# Mutating a nanobody against a HORMA domain protein

The target is a eukaryotic HORMA domain-containing protein. The site combines a helical face, neighboring strands and the loops around them, and the binder is a 126-residue nanobody.

Target sequence: MDASQQQLVRGTITLKGSAAIVSDFFFHAVNSILYQRGIYPSDSFTQVKKYGLPILVCENDGVKKYLNQVLEQVSDWLSTGNLKQLVMVIASLSSSDPIERWVFNIETDKAVVESGVTREKPEKEIMGEIQAIIRQITASITFLPLLEERCSFDLLAYTTADAKVPEAWDASDERLLKNAQSVRLRSFSTKVHQVDTMVAYRHCDDDEDED

Starting nanobody: EVQLVESGGGLVQAGDSLRLSCTASGRTSSIYYMAWFRQAPGKEREFVSVINPVLGLRDYADSVRGRFSISADSAKNTVYLQMNSLKPEDTAVYYCAVRAGGINVPRGSKSYFAHWGQGTQVTVSS

This is the structural model for those sequences.
Amino acid sequence: MDASQQQLVRGTITLKGSAAIVSDFFFHAVNSILYQRGIYPSDSFTQVKKYGLPILVCENDGVKKYLNQVLEQVSDWLSTGNLKQLVMVIASLSSSDPIERWVFNIETDKAVVESGVTREKPEKEIMGEIQAIIRQITASITFLPLLEERCSFDLLAYTTADAKVPEAWDASDERLLKNAQSVRLRSFSTKVHQVDTMVAYRHCDDDEDED
Amino acid sequence: EVQLVESGGGLVQAGDSLRLSCTASGRTSSIYYMAWFRQAPGKEREFVSVINPVLGLRDYADSVRGRFSISADSAKNTVYLQMNSLKPEDTAVYYCAVRAGGINVPRGSKSYFAHWGQGTQVTVSS
């Protein structure tokens, strides 16, 4: 085997490297959800190429700043094995009632966190798994109810009990939905982190048929 | 440590205007949602208006839509509520409330808005 094949198979995944991959996925997934759910007008987005897909990213400087600040802290928690979930809550702006939750469950390889070992997975494979999830987010509009009011969005983090939480972060309840239906999406793994995605949404009354 | 100071309340006649201010101090670099609520005597506190100036989101209660306008000066950590065409029904103590954009669930509380001001009285006589 030549040395270039050994060196160019850049599948070595460190804890920091995996955290960056997962954080970057969150950035693009959240932007895709913002676009598909119409939280911002479509002309507020620009197209970038990522994961082999055209992905819409919000041009609003405030959205970029918010996402960068939140995801910087999330990346730190990923790097210490302290992040259990990231949840994007879409809620009524006026009532604060939750309407929709996009849940990203994270499992972290304990040996990597505790011992600093690395894992091996081709980057192309990881990108392909992420691509599949982004495609499903795009397709989600076929089954999600229309948002009939002005909505907010927030990012909620579930951490381990021993996580260091910055003073700039507020505590909150889980903001759970009543009468929710759930759809599980595909997962991706860096071998260091496993990310499982689902969306929960308020169940609309099924019909006027009262059998 | 966030402290909120409302100002601008007072006694006015129906049809008049008032402008309320709410200035946040302390650890304010992460405050993203600022809202106004009000509470009339004997009634429950009700939503009036909300703004997230970073995210460019805003909304109003139906009872004030078209008459009230919310705006923000992010450099001063201040939100304004311009109240036009005031009615006796608008008489209430008006509260400013805020919360951060970063939210952690394991420390969870039931409060969506984590910090509240002391309130400012608005009285509209007929």
């Amino acid at each position: 085997m030549d040395a270039s094949q050994q060196q160019l198979v850049r599948g070595t995944i460190t804890l920091k490297g995996s955290a960056a991959i997962v954080s970057d996925f969150f950035f693009h997934a959240v932007n895709s959800i913002l676009y598909q759910r119409g939280i911002y007008p479509s002309d507020s987005f620009t197209q970038v190429k990522k994961y082999g897909l055209p992905i819409l990213v919000c041009e609003n400087d405030g959205v970029k700043k918010y996402l960068n600040q939140v995801l910087e802290q999330v990346s730190d928690w990923l790097s210490t094995g302290n992040l259990k979930q990231l949840v994007m809550v879409i809620a009524s702006l006026s009532s604060s009632d939750p309407i929709e939750r996009w849940v990203f469950n994270i499992e972290t390889d304990k040996a990597v966190v505790e011992s600093g070992v690395t894992r091996e997975k081709p980057e192309k494979e990881i990108m392909g798994e992420i691509q599949a999830i982004i495609r499903q987010i795009t397709a989600s509009i076929t089954f999600l109810p229309l948002l009939e009011e002005r909505c907010s969005f927030d990012l909620l983090a579930y951490t381990t009990a021993d996580a260091k939480v910055p003073e700039a972060w507020d505590a909150s309840d889980e903001r759970l939905l009543k009468n929710a239906q759930s759809v599980r999406l595909r997962s991706f793994s860096t071998k260091v982190h496993q990310v499982d995605t689902m969306v929960a949404y308020r169940h609309c009354d099924d019909d006027e048929d009262e059998d | 440590e966030v402290q909120l100071v409302e100002s601008g309340g007072g006694l006015v006649q129906a049809g008049d205007s008032l402008r309320l201010s709410c200035t946040a101090s302390g650890r304010t670099s992460s405050i993203y949602y600022m809202a106004w609520f009000r509470q009339a005597p004997g009634k429950e506190r009700e939503f009036v208006s909300v703004i997230n100036p970073v995210l460019g989101l805003r909304d109003y209660a139906d009872s004030v839509r078209g008459r009230f306008s919310i705006s923000a000066d992010s450099a001063k950590n201040t939100v304004y509520l311009q109240m036009n065409s005031l009615k006796p029904e608008d008489t209430a103590v008006y509260y400013c409330a805020v919360r951060a954009g970063g939210i952690n669930v394991p420390r969870g509380s039931k409060s969506y808005f984590a910090h509240w001001g002391q309130g400012t009285q608005v009285t509209v006589s007929s």

Numbering is sequential along each chain, not by an antibody scheme. All structures and binding changes here are computed, not measured in the lab.

Initially, the binder's CDR2 lies against target Tyr40, Tyr66, Leu93 and Phe153, while CDR3 pairs its backbone with target Ala157, Asp170 and Ser172. Each step mutates the parent, the best design so far.

## Step 1. CDR3 position 109

The p.Ser109Asp variant is predicted to bind far more weakly than the parent. Binder Ser109 only grazes target Ala171, Ser172 and Asp173, and the variant has no reliable pose. A carboxylate beside target Asp173 may be repelled.

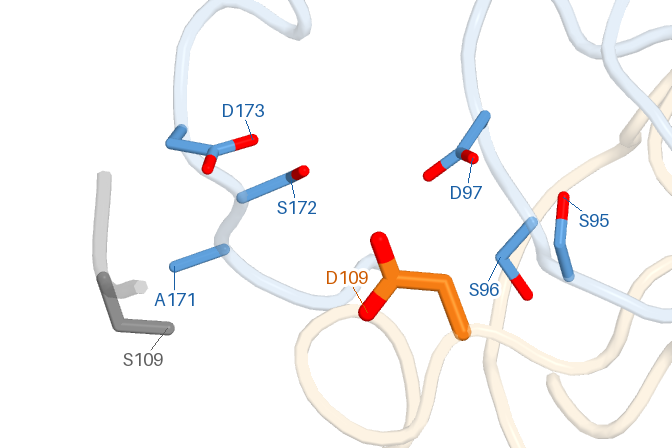
p.Ser109Asp laid onto the parent's pose near target Ala171, Ser172 and Asp173, with the old side chain gray, the new one orange and target residues blue. The close-ups each come from a single predicted structure, whose polar contacts are dashed; only those that persist from model to model count as bonds in the text.

## Step 2. CDR3 position 109

For p.Ser109Gly, predicted affinity improves. Where serine merely brushed the target, Gly109 makes a backbone hydrogen bond with target Asp173, probably because glycine lets the chain bend closer. Nearby contacts rearrange: binder Ile103 gains target Trp169, while binder Ala100 and Gly101 lose hydrogen bonds. This becomes the parent.

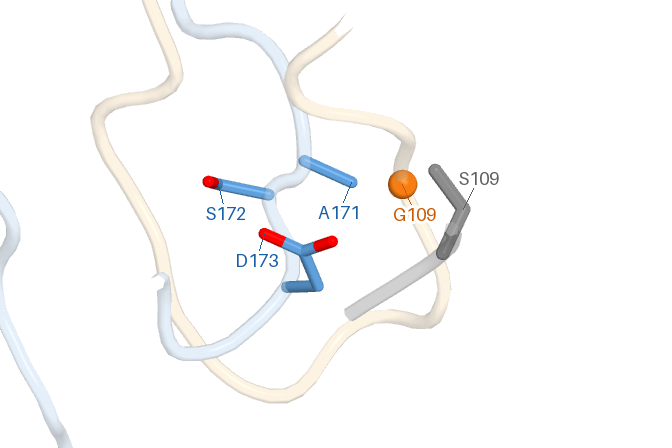
p.Ser109Gly beside target Ala171, Ser172 and Asp173.

## Step 3. CDR2 and CDR3

With p.Leu55Thr + p.Gly102Pro + p.Ser111Gly, the binder is expected to bind much less tightly. The pose shifts, and Pro102 gains packing on target Gln69, Val70 and Trp169. However, Thr55 loses leucine's hydrophobic contacts with target Val63, Tyr66 and Phe153, and Gly111 loses serine's hydrogen bond to target Asp173. Either loss could matter, and the parent stays.

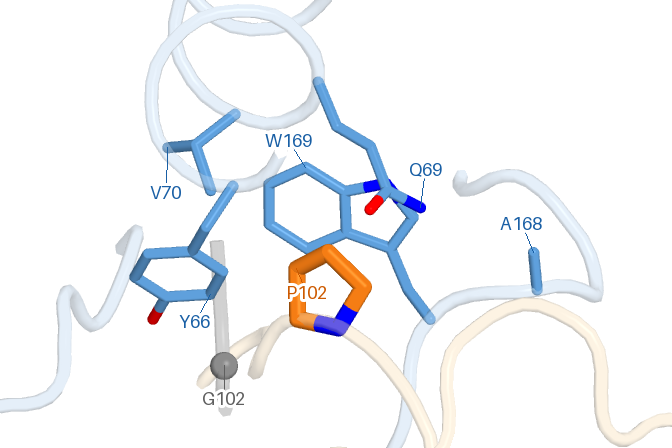
p.Gly102Pro near target Gln69, Val70 and Trp169, with the old binder laid onto the new pose.

## Step 4. CDR2 and CDR3

When p.Arg58Ile + p.Ile103Leu + p.Ala114Leu is introduced, the modelled complex is tighter. Leu103 keeps isoleucine's contacts with target Trp169 and Asp170 and also reaches Gln69 and Ala168. Binder position 58 retains its backbone hydrogen bond to target Arg150, now without a positive side chain of its own, and 114 has no steady contact before or after. No mutation can be credited alone, and all three are carried forward.

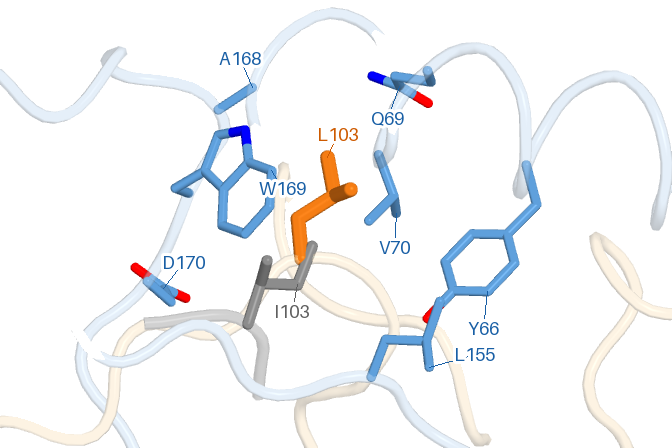
p.Ile103Leu among target Gln69, Ala168, Trp169 and Asp170.

## Step 5. CDR2 position 55

The binder is changed by p.Leu55Phe, and what follows is a large predicted impairment. Phe55 keeps leucine's contacts and adds target Asn60 and Gly62, but binder Tyr33 loses its hold on target Asp154. The larger ring may fit only by displacing other parts of the interface.

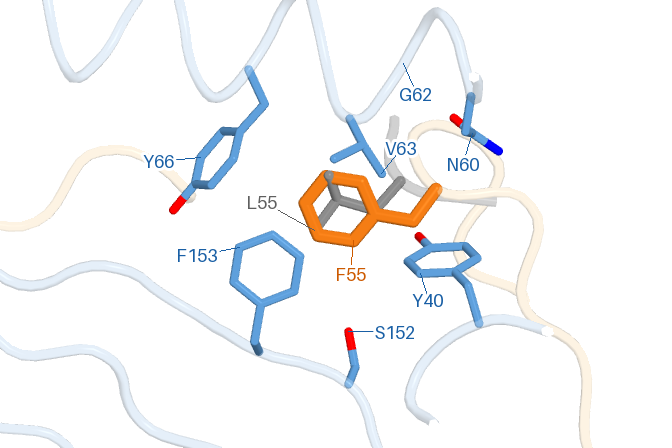
p.Leu55Phe among target Tyr40, Val63, Tyr66 and Phe153.

## Step 6. CDR2 and CDR3

For p.Val50Arg + p.Ile58Val + p.Phe113Tyr, the computed verdict is a steep decline from the parent. No dependable pose emerges. In the parent, Val50 rests on target Leu93, Ile58 bonds through its backbone to target Arg150, and Phe113 skims target Ser96. A long, charged arginine against Leu93 is the likeliest problem, though it is not tested alone.

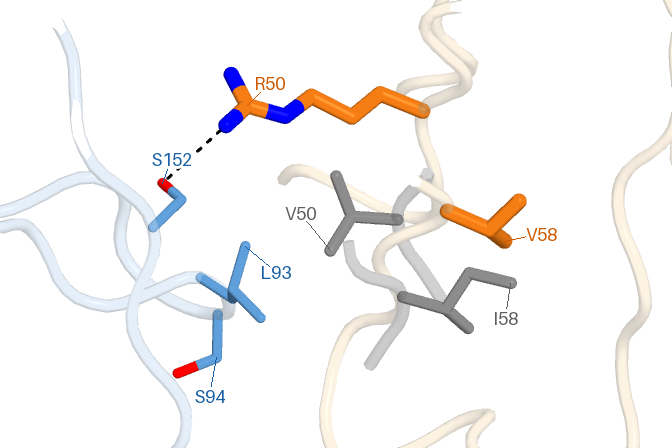
p.Val50Arg + p.Ile58Val near target Leu93, Ser94 and Ser152.

## Step 7. CDR2 and CDR3

The p.Leu57Ile + p.Asn104Thr variant has much weaker predicted binding than the parent. Binder Leu57 spans target Tyr40, Leu93 and Ser152, whereas Ile57 keeps only Leu93. Thr104 gives up asparagine's hydrogen bonds with target Leu155 and Ala157 and its packing on Leu156. Both new side chains branch close to the backbone, which may suit these positions poorly.

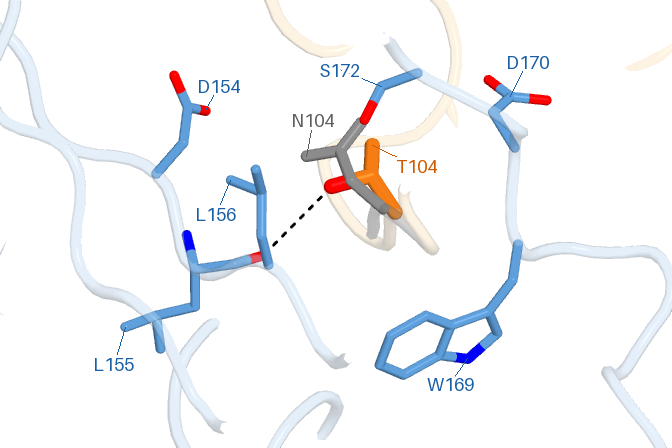
p.Asn104Thr near target Leu155, Leu156 and Ser172.

## Step 8. CDR3 positions 104, 105 and 109

For p.Asn104Met + p.Val105Arg + p.Gly109Ser, predicted affinity declines. Met104 keeps the pairing with target Ala157 but cannot make asparagine's side-chain hydrogen bond to the Leu155 backbone. Arg105 loses valine's packing on target Trp169, and Ser109 loses glycine's backbone bond with target Ser172. That last loss agrees with step 2, but the effects cannot be separated.

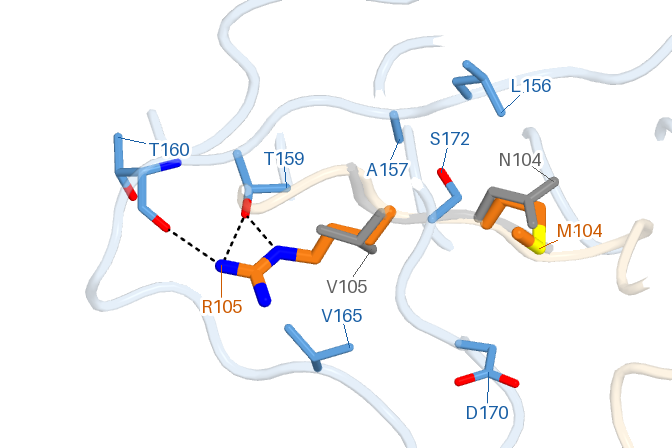
p.Val105Arg and p.Asn104Met near target Leu156, Ala157, Val165 and Ser172.

## Step 9. CDR2 position 57

With p.Leu57Ile alone, the binder is predicted to bind far less tightly. No trustworthy pose remains. The isomers are similarly hydrophobic, so leucine's shape is probably what lets it span target Tyr40, Leu93 and Ser152. This mutation could account for step 7, leaving the effect of Thr104 unresolved.

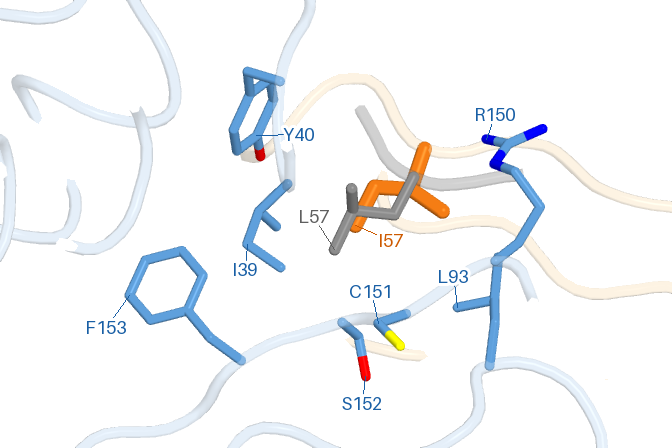
p.Leu57Ile near target Tyr40, Leu93 and Ser152.

## Step 10. CDR2 position 56

When p.Gly56Asp is introduced, the modelled complex is about as tight as before. Glycine has no steady contact, while Asp56 hydrogen-bonds to target Asn60. That bond may only repay the cost of displacing water, and the parent keeps glycine.

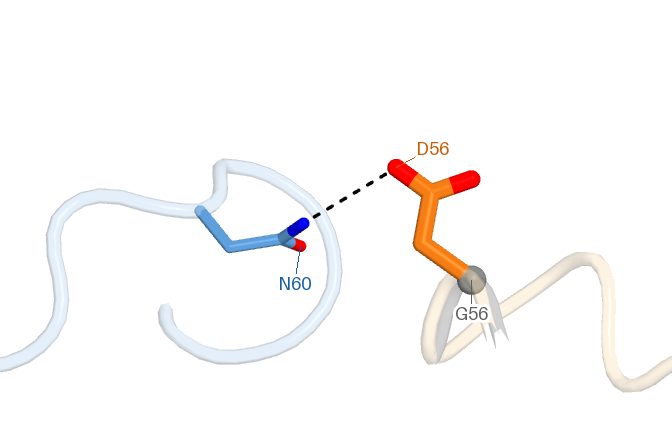
p.Gly56Asp beside target Asn60.

## Step 11. CDR1 and CDR2

The binder is changed by p.Tyr33Trp + p.Leu55Ile, and predicted binding suffers badly. Trp33 still packs on target Leu93 and Ser152 but, lacking the hydroxyl, loses the bond to Asp154. Ile55 keeps target Val63 but lets go of Tyr40, Tyr66 and Phe153. The pose shifts and binder Leu57 loses contacts too, so the damage may spread from either mutation.

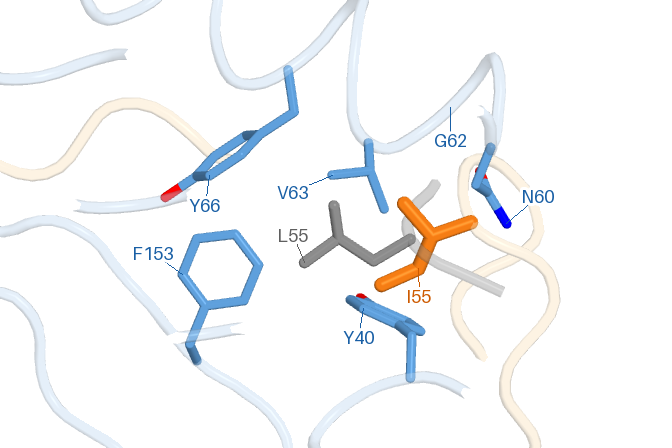
p.Leu55Ile near target Tyr40, Val63, Tyr66 and Phe153.

## Step 12. CDR3 positions 103 and 112

For p.Leu103Ile + p.Tyr112Arg, the computed verdict is a sharp drop from the parent. Ile103 keeps target Trp169 but trades Gln69 and Ala168 for Val70. Arg112 forms a salt bridge with target Asp97, where tyrosine only grazed Ser96, Asp173 and Arg175. The nearby positive charge of Arg175 may offset that gain, but neither mutation is isolated.

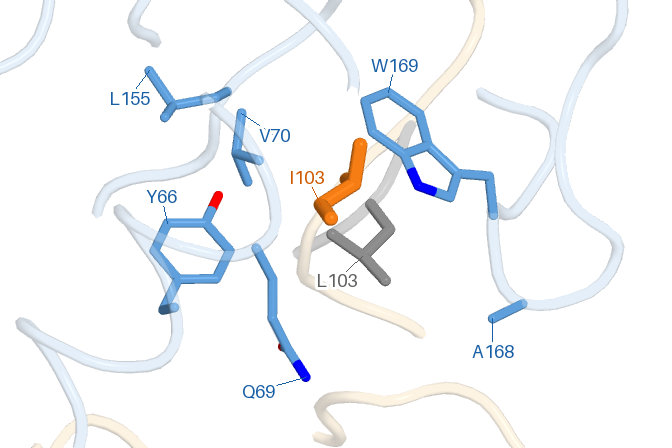
p.Leu103Ile near target Gln69, Val70, Ala168 and Trp169.

## Step 13. CDR3 position 111

The p.Ser111Thr variant is predicted to bind on par with the parent. Serine only brushes target Asp173, while Thr111 hydrogen-bonds to it and packs on target Ser172. Either small hydroxyl residue seems acceptable, and serine stays.

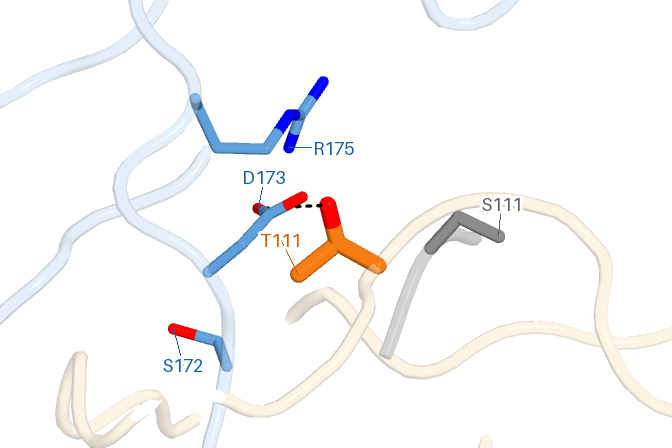
p.Ser111Thr near target Ser172, Asp173 and Arg175, with the old binder laid onto the new pose.

## Step 14. CDR2 position 55

For p.Leu55Met, predicted affinity falls. Met55 preserves the backbone bond to target Tyr40 and the packing on Val63, Tyr66 and Phe153, so the contacts do not explain the result. Holding the more flexible methionine in place may cost more.

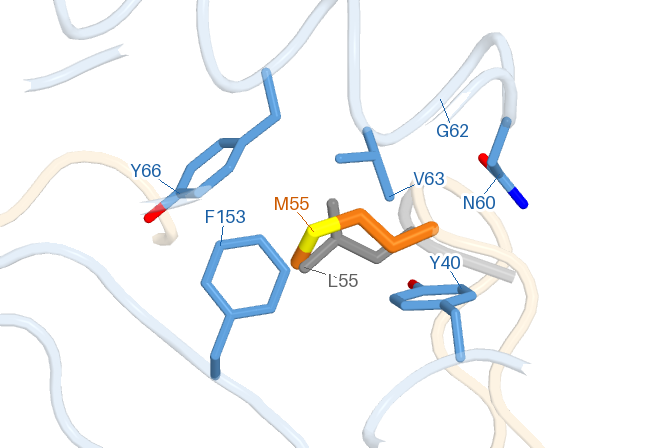
p.Leu55Met among target Tyr40, Val63, Tyr66 and Phe153.

## Step 15. CDR3 positions 110 and 113

With p.Lys110Glu + p.Phe113Asn, the binder is expected to bind more tightly. Lys110 only skimmed target Asp173, whereas Glu110 pairs its backbone with target Ala171. Asn113 loses phenylalanine's faint contact with target Ser96, and binder Tyr33 and Val50 gain target Ser94. With no salt bridge from Glu110, the benefit may lie in loop conformation, and either mutation could contribute. Both are kept.

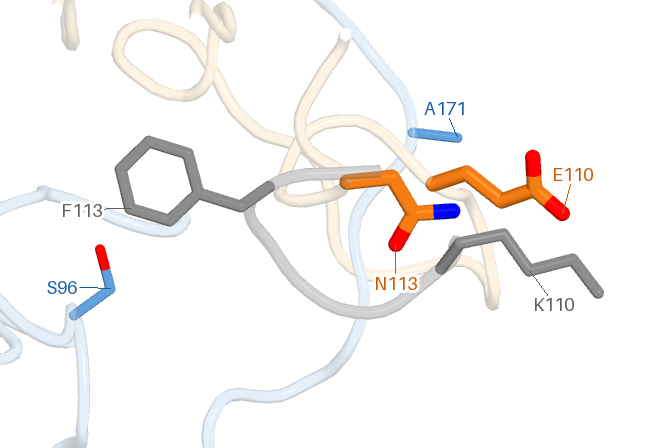
p.Lys110Glu + p.Phe113Asn near target Ser96 and Ala171.

## What the target wants

The best design comes from step 15 and carries p.Arg58Ile + p.Ile103Leu + p.Ser109Gly + p.Lys110Glu + p.Phe113Asn + p.Ala114Leu. Its modelled interface is confident, and its predicted binding is far stronger than at the start.

Final nanobody: EVQLVESGGGLVQAGDSLRLSCTASGRTSSIYYMAWFRQAPGKEREFVSVINPVLGLIDYADSVRGRFSISADSAKNTVYLQMNSLKPEDTAVYYCAVRAGGLNVPRGGESYNLHWGQGTQVTVSS

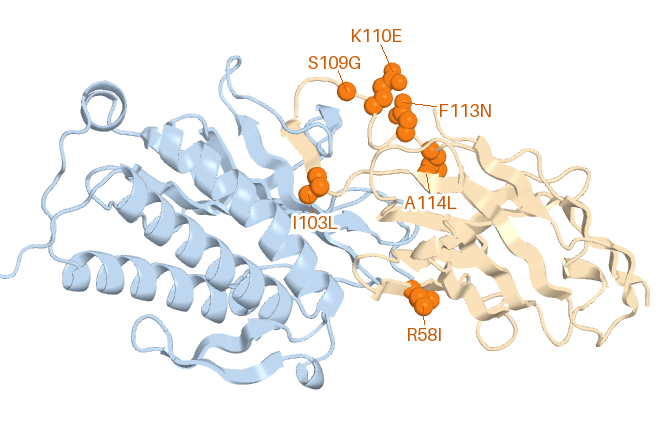
The final complex, with the target pale blue, the binder pale orange and the side chains that differ from the start as orange spheres.

In CDR2, the predictions favor closely fitted hydrophobic side chains: binder Leu55 against target Val63, Tyr66 and Phe153, and binder Leu57 across target Tyr40, Leu93 and Ser152. Binder Val50 adds a small nonpolar contact on target Leu93.

In CDR3, they favor a loop that pairs its backbone with target Ala157 and Asp170 through Asp173, helped by glycine at binder position 109. The best design also sets Leu103 against target Trp169, Asn104 against Leu156, Val105 against Val165, and Tyr112 within hydrogen-bonding reach of Asp154, although none of these is tested alone.

The predictions argue against aspartate at binder position 109, isoleucine at 57, and phenylalanine or methionine at 55. Threonine or isoleucine at 55 and arginine at 50, 105 or 112 are suspect only from combined mutations. Added contacts at 56 and 111 bring no predicted gain, so the models favor preserving the CDR2 fit and CDR3 backbone pairing over simply touching more of the target.